# A nanobody against a DUF424 protein

A tyrosine stands out from a helix dotted with acidic side chains on the target, a DUF424 family protein from Sulfolobaceae. All structures and binding effects described here are predictions, not measurements.

Target sequence: MSSMWRSNTSETTMKVLLNIIRAQGMTLINICQEELLGKVFREGEIILDISEKFYGGESVELDYALSLIDEATVMSIVGNYAVEEAIRRGLVHKDSVINVAGIKFAQVYNV

Starting nanobody: EVQLLESGGGEVQPGGSLRLSCAASGFAISDSTMHWYRQAPGKQREWVSTIQKSGGTVYASSVKGRFTISRDNAKNTLYLQMSSLRAEDTAVYYCAKFVRDKDDGELYLYWGQGTLVTVKP

This is the structural model for those sequences.
């Protein structure tokens, strides 16, 4: 039982929801894996609420969404694959990732 | 004031190649994340490729391996080298960047007039 399939498909085309909130010279870019929209994850007192208000948006390729990092005041990324890809690209430090009930969440701040 | 002028479009046979250029003025291209978009007749605008300030490049899945984004900072020019062209690549191609409007302070995506690429069926 070899893993031939997995070793040659390390890259996949992934769609994510991209929400951009612009106000007063600030740009908030919110990215979530599509299947997570509308879900709420709880772990103790920590709640990760993937509301349509903040995460509803255009379905785009993950690579496009991440390419907007230079324009973001804050970029929020929700989803295990999306966060791992952001780490792989050096956009997110591993130590800044929050895990809520098995779902990874990360924020990138540009000052 | 930011200005972007695309050129290099034309008619080409399937499998052919074209290089698109985007002459930029009013800003240094090396200081900006630059994008290519395209819009085919009757379709919404579609992202094609990005080159970040750092020089990092990313591509839409539909063009990866066939298109190459690059820039010449000395000429202040962005490029898109297109190869293995297909009928579905027929579109008006735009270079673009985000620009902060000095009057209202909001961030807008600005693009030029575009250049038409036609790949014959």
């Amino acid at each position: 039982m070899s893993s031939m399939w997995r070793s040659n498909t390390s890259e996949t085309t992934m769609k994510v929801l991209l929400n951009i909130i612009r106000a007063q010279g600030m740009t908030l870019i919110n990215i979530c894996q599509e299947e997570l929209l509308g879900k709420v994850f709880r772990e103790g007192e920590i709640i990760l609420d993937i509301s349509e208000k903040f995460y509803g948006g255009e379905s785009v390729e993950l690579d496009y969404a991440l390419s907007l990092i230079d324009e973001a005041t804050v970029m929020s990324i929700v989803g295990n694959y999306a966060v791992e890809e952001a780490i792989r690209r050096g956009l997110v430090h591993k130590d800044s990732v929050i895990n809520v009930a098995g779902i990874k969440f990360a924020q990138v701040y540009n000052v | 004031e930011v200005q972007l002028l695309e050129s290099g479009g034309g008619e080409v046979q399937p499998g052919g190649s074209l290089r698109l250029s985007c002459a930029a003025s009013g800003f240094a291209i090396s200081d900006s994340t630059m994008h290519w978009y395209r819009q085919a007749p009757g379709k919404q605008r579609e992202w094609v490729s990005t080159i970040q300030k750092s020089g990092g490049t990313v591509y839409a899945s539909s063009v990866k391996g066939r298109f190459t984004i690059s820039r010449d900072n000395a000429k202040n020019t962005l490029y898109l080298q297109m190869s293995s062209l297909r009928a579905e690549d027929t579109a008006v191609y735009y270079c673009a960047k985000f620009v902060r409007d000095k009057d209202d302070g909001e961030l807008y995506l600005y693009w030029g007039q575009g250049t038409l690429v036609t790949v014959k069926p």

Numbering is sequential along each chain, not by an antibody scheme. Each candidate mutates the incumbent, the best binder so far, and residues are the binder's unless marked as the target's.

## 1. V58N and R100L

Val58 in CDR2 grazes target Asp63, Ser67 and Arg89, while Arg100 in CDR3 skims target Gly25, Met26 and Thr27. Does the V58N, R100L candidate hold on more tightly?

Seemingly not; its predicted grip loosens greatly. No reliable pose emerges to explain why.

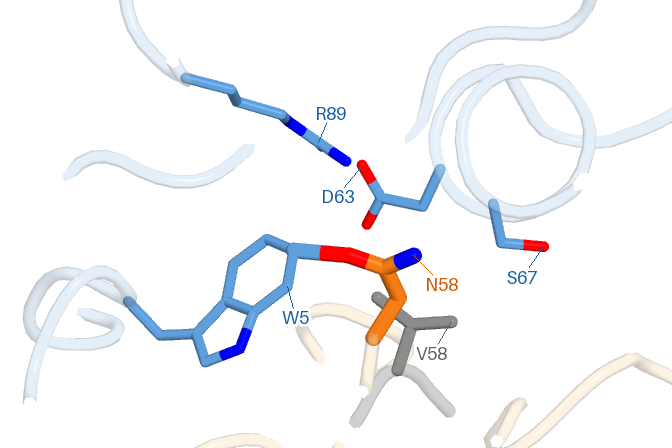
V58N near target Asp63, Ser67 and Arg89, with the old side chain gray, the new one orange and target residues blue. The close-ups each come from a single predicted structure, whose polar contacts are dashed; the text counts only contacts that most of the models share.

## 2. R100L and L107F

Arg100 touches the target lightly, while Leu107 in CDR3 rests against target Arg22 and forms a backbone hydrogen bond with it. Do R100L and L107F affect binding?

They seem to: predicted binding weakens sharply, and the pose is uncertain. R100L is a suspect in both losses, but is not tested alone.

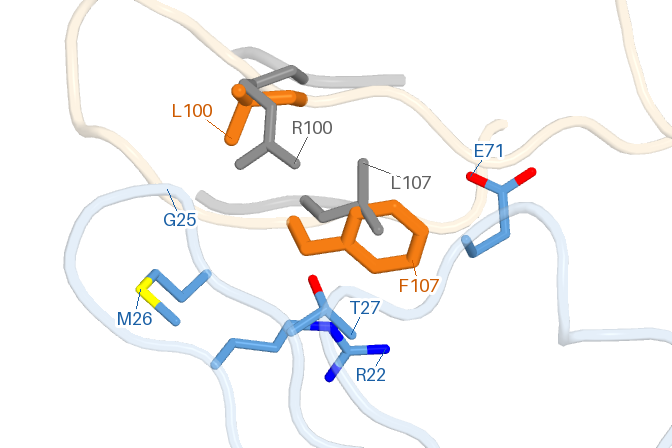
R100L and L107F overlaid on the incumbent's pose, near target Arg22 and Thr27.

## 3. E106Q

Glu106 in CDR3 just reaches target Arg22. What would you anticipate from E106Q?

A decline in predicted binding, with no dependable pose. The lost negative charge may have helped attract that arginine.

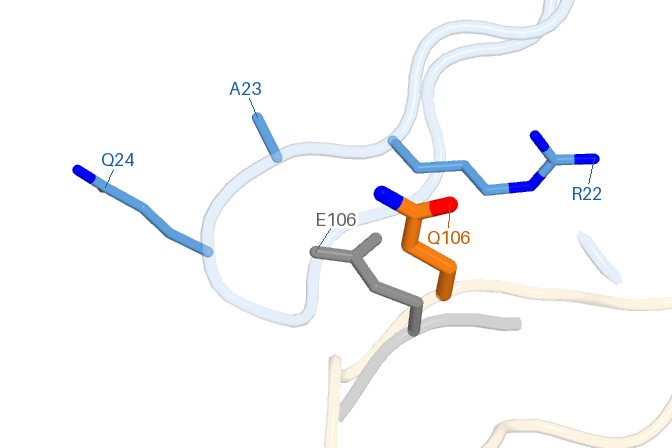
E106Q beside target Arg22, Ala23 and Gln24.

## 4. T33Q and E106L

Thr33 in CDR1 hydrogen-bonds to target Asp70, and Glu106 brushes target Arg22. Do T33Q and E106L reduce the binder's hold?

Yes, the modelled hold is much reduced, and the binder's placement is unclear. A longer side chain at 33 or lost charge at 106 could contribute.

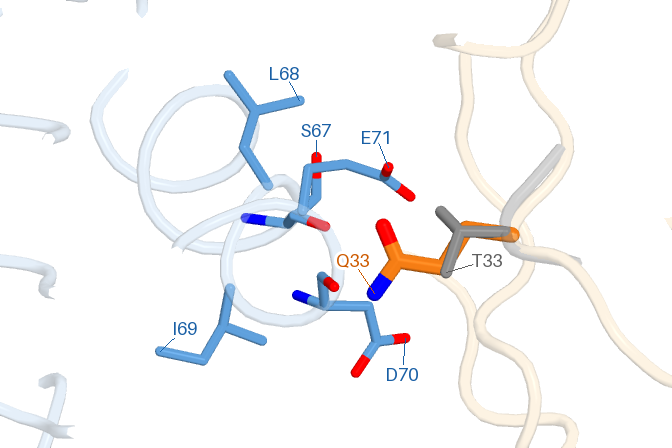
T33Q overlaid on the incumbent's pose, near target Asp70 and Glu71.

## 5. T33E and E106D

T33E and E106D replace the same neighbours of target Asp70 and Arg22. Does this candidate grip more tightly?

Seemingly not; its computed grip is far looser, without a settled pose. Glutamate at 33 may be repelled by target Asp70 and Glu71.

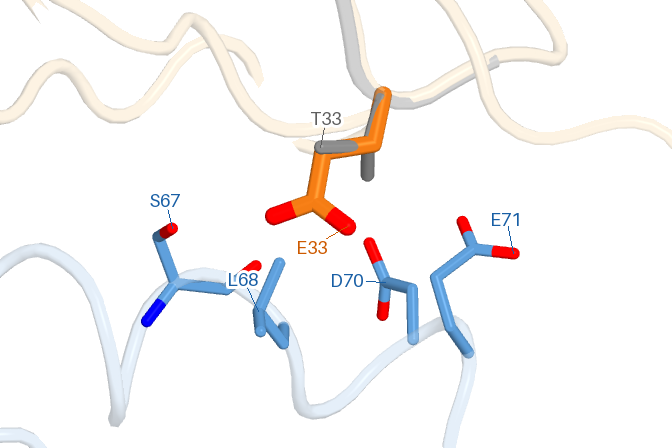
T33E overlaid on the incumbent's pose, near target Asp70 and Glu71.

## 6. T33H and R100E

Thr33 bonds to target Asp70, and Arg100 skims target Thr27. Do T33H and R100E change binding?

Apparently: predicted binding falls steeply. No trustworthy pose separates the effect of the bulkier ring from that of the reversed charge.

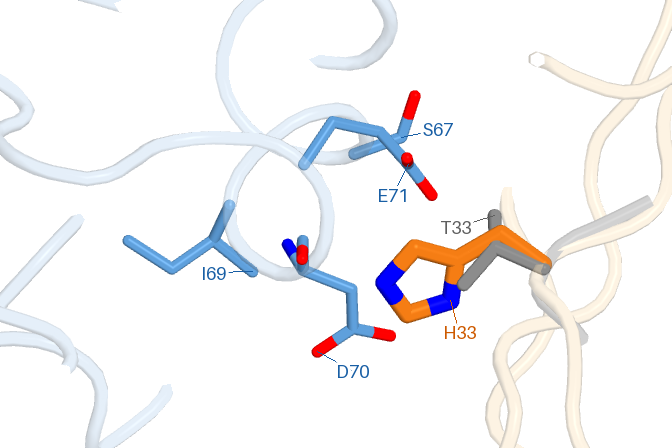
T33H overlaid on the incumbent's pose, near target Ser67 and Asp70.

## 7. H35L and F98I

His35 in CDR1 grazes target Ser67 and Leu68, while Phe98 in CDR3 lies against target Leu68 and Glu71. What would you expect from H35L with F98I?

An improvement in predicted binding, making this the incumbent. In a shifted pose, Leu35 meets target Tyr64 and Ile98 keeps only target Glu71. Thr33 switches its bond to target Glu71, Gln52 bonds to the backbone of target Ser67, and Leu107 loses its backbone bond. Leucine may suit the aromatic ring better than polar histidine does, though neither mutation is isolated.

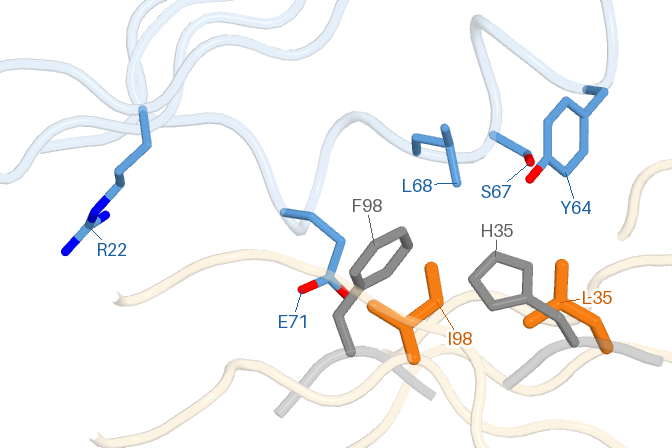
H35L and F98I among target Tyr64, Leu68 and Glu71.

## 8. T33L and D104T

Thr33 now bonds to target Glu71, and Asp104 in CDR3 brushes target Arg22. Do T33L and D104T weaken the hold?

Yes, the predicted hold is far weaker, with no reliable pose. Leucine cannot replace threonine's hydrogen bond, which may be part of the cause.

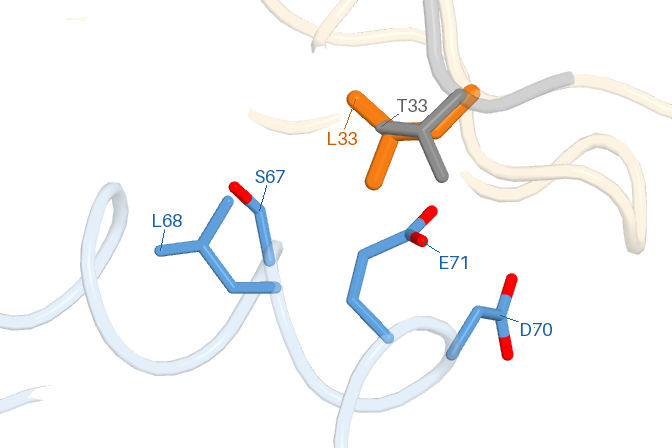
T33L overlaid on the incumbent's pose, near target Asp70 and Glu71.

## 9. T50N

Thr50 in CDR2 sits against target Ser67 and hydrogen-bonds to it. Does the T50N candidate hold on more tightly?

Seemingly not; its modelled grip loosens greatly, and its pose is unresolved. Asparagine is also polar, so threonine's compact, branched shape probably matters.

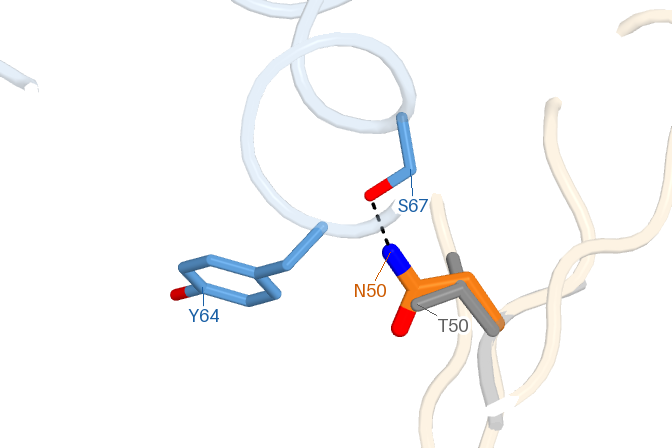
T50N beside target Tyr64 and Ser67.

## 10. R100Y and G105P

Arg100 now bonds to target Thr27 and the backbone of target Glu71, close to the like charge of target Arg22. Gly105 in CDR3 skims target Arg22 and Thr27. Do R100Y and G105P affect binding?

They seem to: computed binding drops sharply, leaving no dependable pose. Tyrosine may forfeit arginine's bonds, or proline may distort the loop.

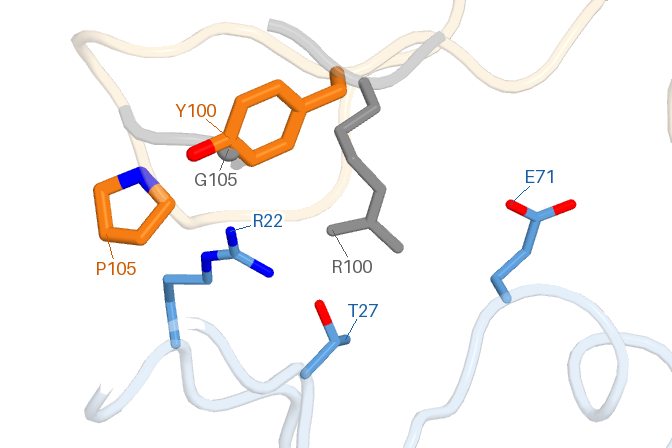
R100Y and G105P overlaid on the incumbent's pose, near target Arg22, Thr27 and Glu71.

## 11. Q52M and K53R

In CDR2, Gln52 bonds to the backbone of target Ser67, and Lys53 uses its own backbone to bond to target Asp70. What would you anticipate from Q52M with K53R?

A large predicted decline, with placement uncertain. Methionine lacks glutamine's hydrogen-bonding amide, a plausible cost, though arginine could also contribute.

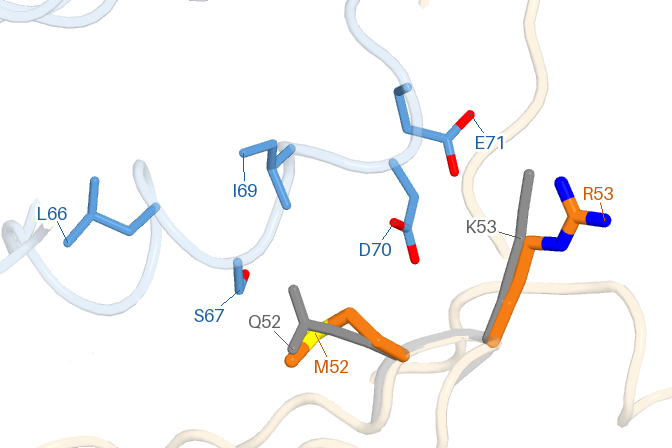
Q52M and K53R overlaid on the incumbent's pose, near target Ser67 and Asp70.

## 12. V58Y and G105D

Val58 rests on target Asp63, while Gly105 grazes target Arg22 and Thr27. Do V58Y and G105D reduce the hold?

No, the predicted hold becomes firmer, and this candidate takes over as incumbent. Tyr58 spreads across target Asp63, Leu66, Ser67 and Arg89. Asp105 forms a salt bridge and a backbone hydrogen bond with target Arg22. The pose shifts, and Arg100 loses its hydrogen bonds. Broader packing, charge pairing or both may outweigh that loss.

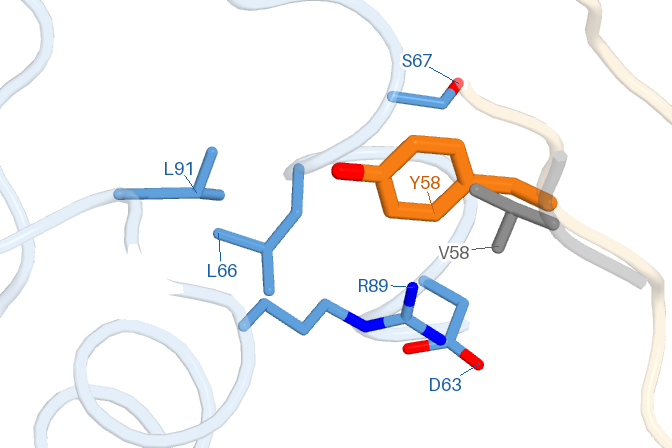
V58Y among target Asp63, Leu66, Ser67 and Arg89.

## 13. I98F

Ile98 lies against target Glu71. Does restoring phenylalanine with I98F tighten the grip?

Seemingly yes; predicted binding improves, giving a new incumbent. Phe98 reaches target Leu68 as well as Glu71, and framework Tyr37 settles against target Tyr64. The larger ring probably fills this space better, which suggests that H35L drove the gain in candidate 7.

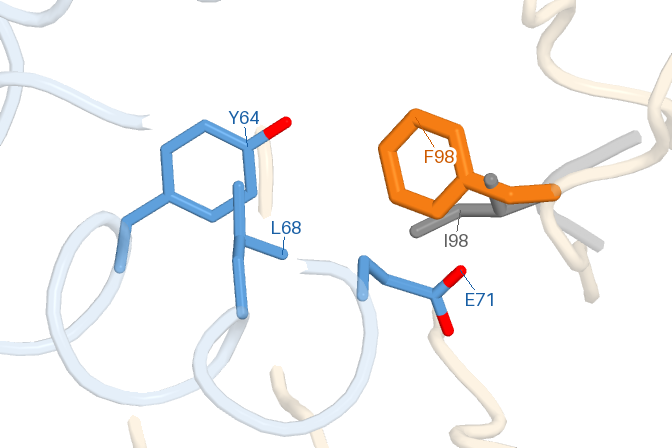
I98F beside target Tyr64, Leu68 and Glu71.

## 14. S54N and Y58V

Ser54 in CDR2 has no lasting target contact, while Tyr58 covers target Asp63, Leu66, Ser67 and Arg89. Do S54N and Y58V alter binding?

They appear to: modelled binding weakens greatly. Asn54 makes no steady contact either, and Val58 falls short of target Leu66 and Arg89. Losing the ring is the likelier cause.

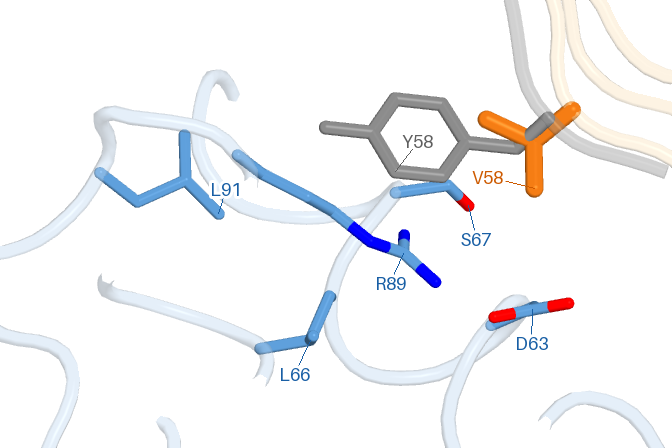
Y58V among target Asp63, Leu66, Ser67 and Arg89.

## 15. Q52F and L107T

Gln52 bonds to the backbone of target Ser67, and Leu107 leans on target Arg22. What would you expect from Q52F with L107T?

A steep decline in predicted binding, without a credible pose. Phenylalanine cannot make glutamine's bond, and threonine may cover the arginine less well.

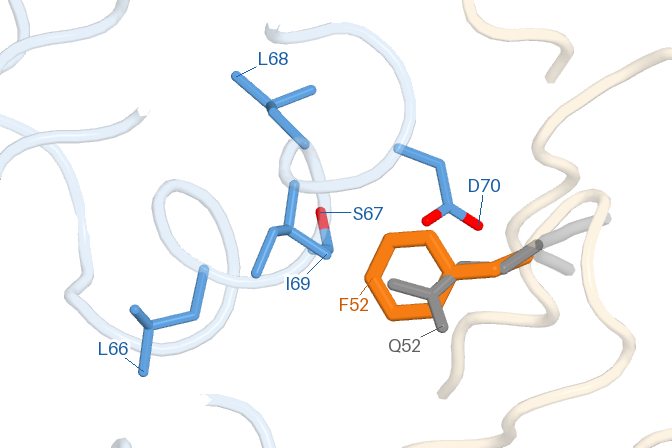
Q52F near target Ser67, Ile69 and Asp70.

## 16. Q52L and Y59N

Gln52 holds the backbone of target Ser67, while Tyr59 in CDR2 brushes target Asp63. Do Q52L and Y59N lessen the hold?

Yes, the computed hold is reduced. Leu52 nestles against target Ser67 and Ile69, Asn59 grazes target Glu61 and Asp63, and Tyr37 loses its packing against target Tyr64. The new nonpolar contact may not repay the missing hydrogen bond, though Y59N could share the blame.

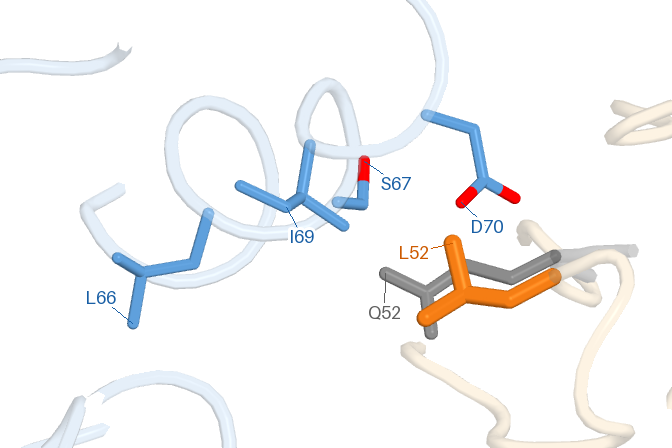
Q52L near target Ser67 and Ile69.

## 17. L35D

Leu35 now touches target Tyr64 and Leu68 only lightly. Does the L35D candidate hold on more tightly?

Seemingly not; its predicted grip is much looser. Asp35 finds no steady partner, Tyr37 loses its packing against target Tyr64, and Thr50 loses its bond to target Ser67. A charge beside this nonpolar patch probably unsettles its neighbours.

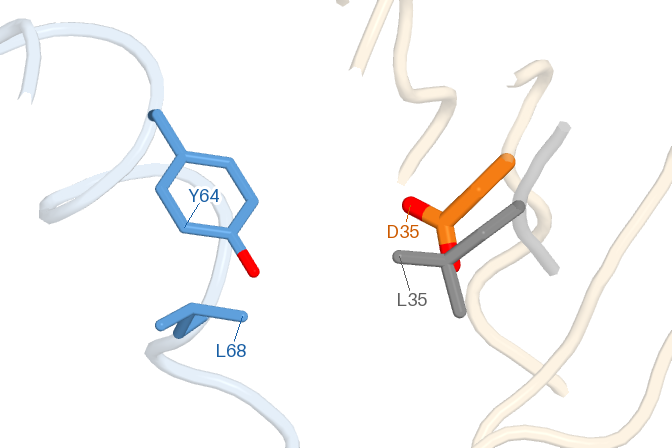
L35D beside target Tyr64 and Leu68.

## 18. T50N

Thr50 still touches and bonds to target Ser67. Does T50N affect binding in the present incumbent?

It seems to: predicted binding weakens greatly. Asn50 keeps both interactions, while Thr33 switches from target Glu71 to Asp70. These contacts do not explain so large a loss.

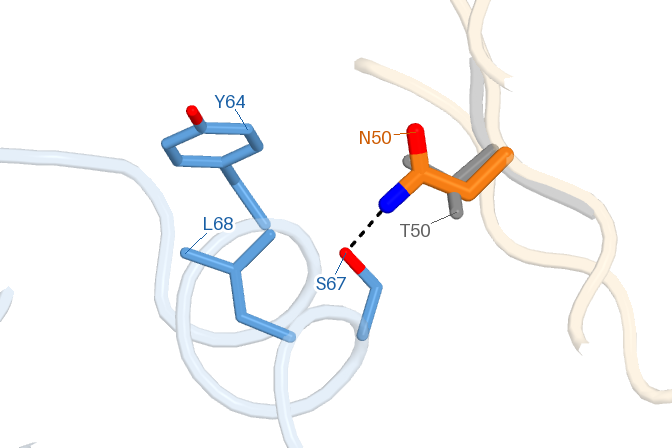
T50N beside target Tyr64, Ser67 and Leu68.

## What does this target want from a binder?

The best design is candidate 13, which carries H35L, V58Y and G105D and is predicted to bind far better than the start.

Its sequence: EVQLLESGGGEVQPGGSLRLSCAASGFAISDSTMLWYRQAPGKQREWVSTIQKSGGTYYASSVKGRFTISRDNAKNTLYLQMSSLRAEDTAVYYCAKFVRDKDDDELYLYWGQGTLVTVKP

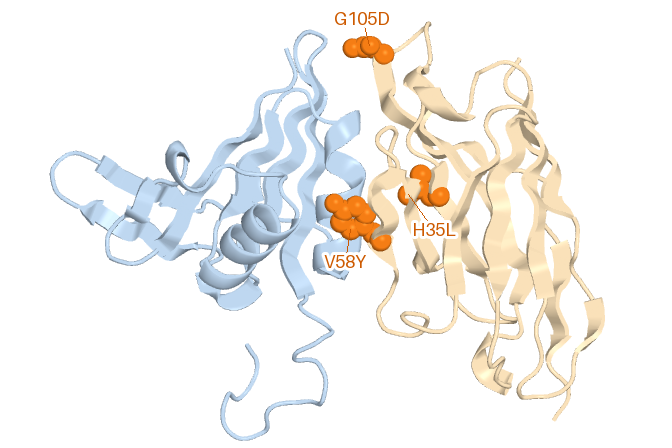
The final complex, with the target pale blue, the binder pale orange and side chains that differ from the start as orange spheres.

Along the target's helix, the predictions favor aromatic and nonpolar cover: Tyr58 reaching target Leu66 and nearby Arg89, Phe98 on target Leu68, and Leu35 near target Tyr64. They also favor closely fitted polar partners: Thr33 for target Glu71, and Thr50 and Gln52 for target Ser67, with the backbone of Lys53 holding target Asp70. Around target Arg22, they favor acidic Asp105 and Glu106 alongside nonpolar Leu107.

The framework also takes part, though its contact positions are never varied. Tyr37 and Trp47 meet target Tyr64, Ser61 bonds to target Glu61, and Lys64 forms a salt bridge with target Asp63.

Single mutations argue against aspartate at 35, asparagine at 50, isoleucine at 98 and glutamine at 106. With less certainty, because the mutations come in pairs, the predictions also disfavor enlarging Thr33, making Gln52 nonpolar, shrinking Tyr58 or replacing Arg100.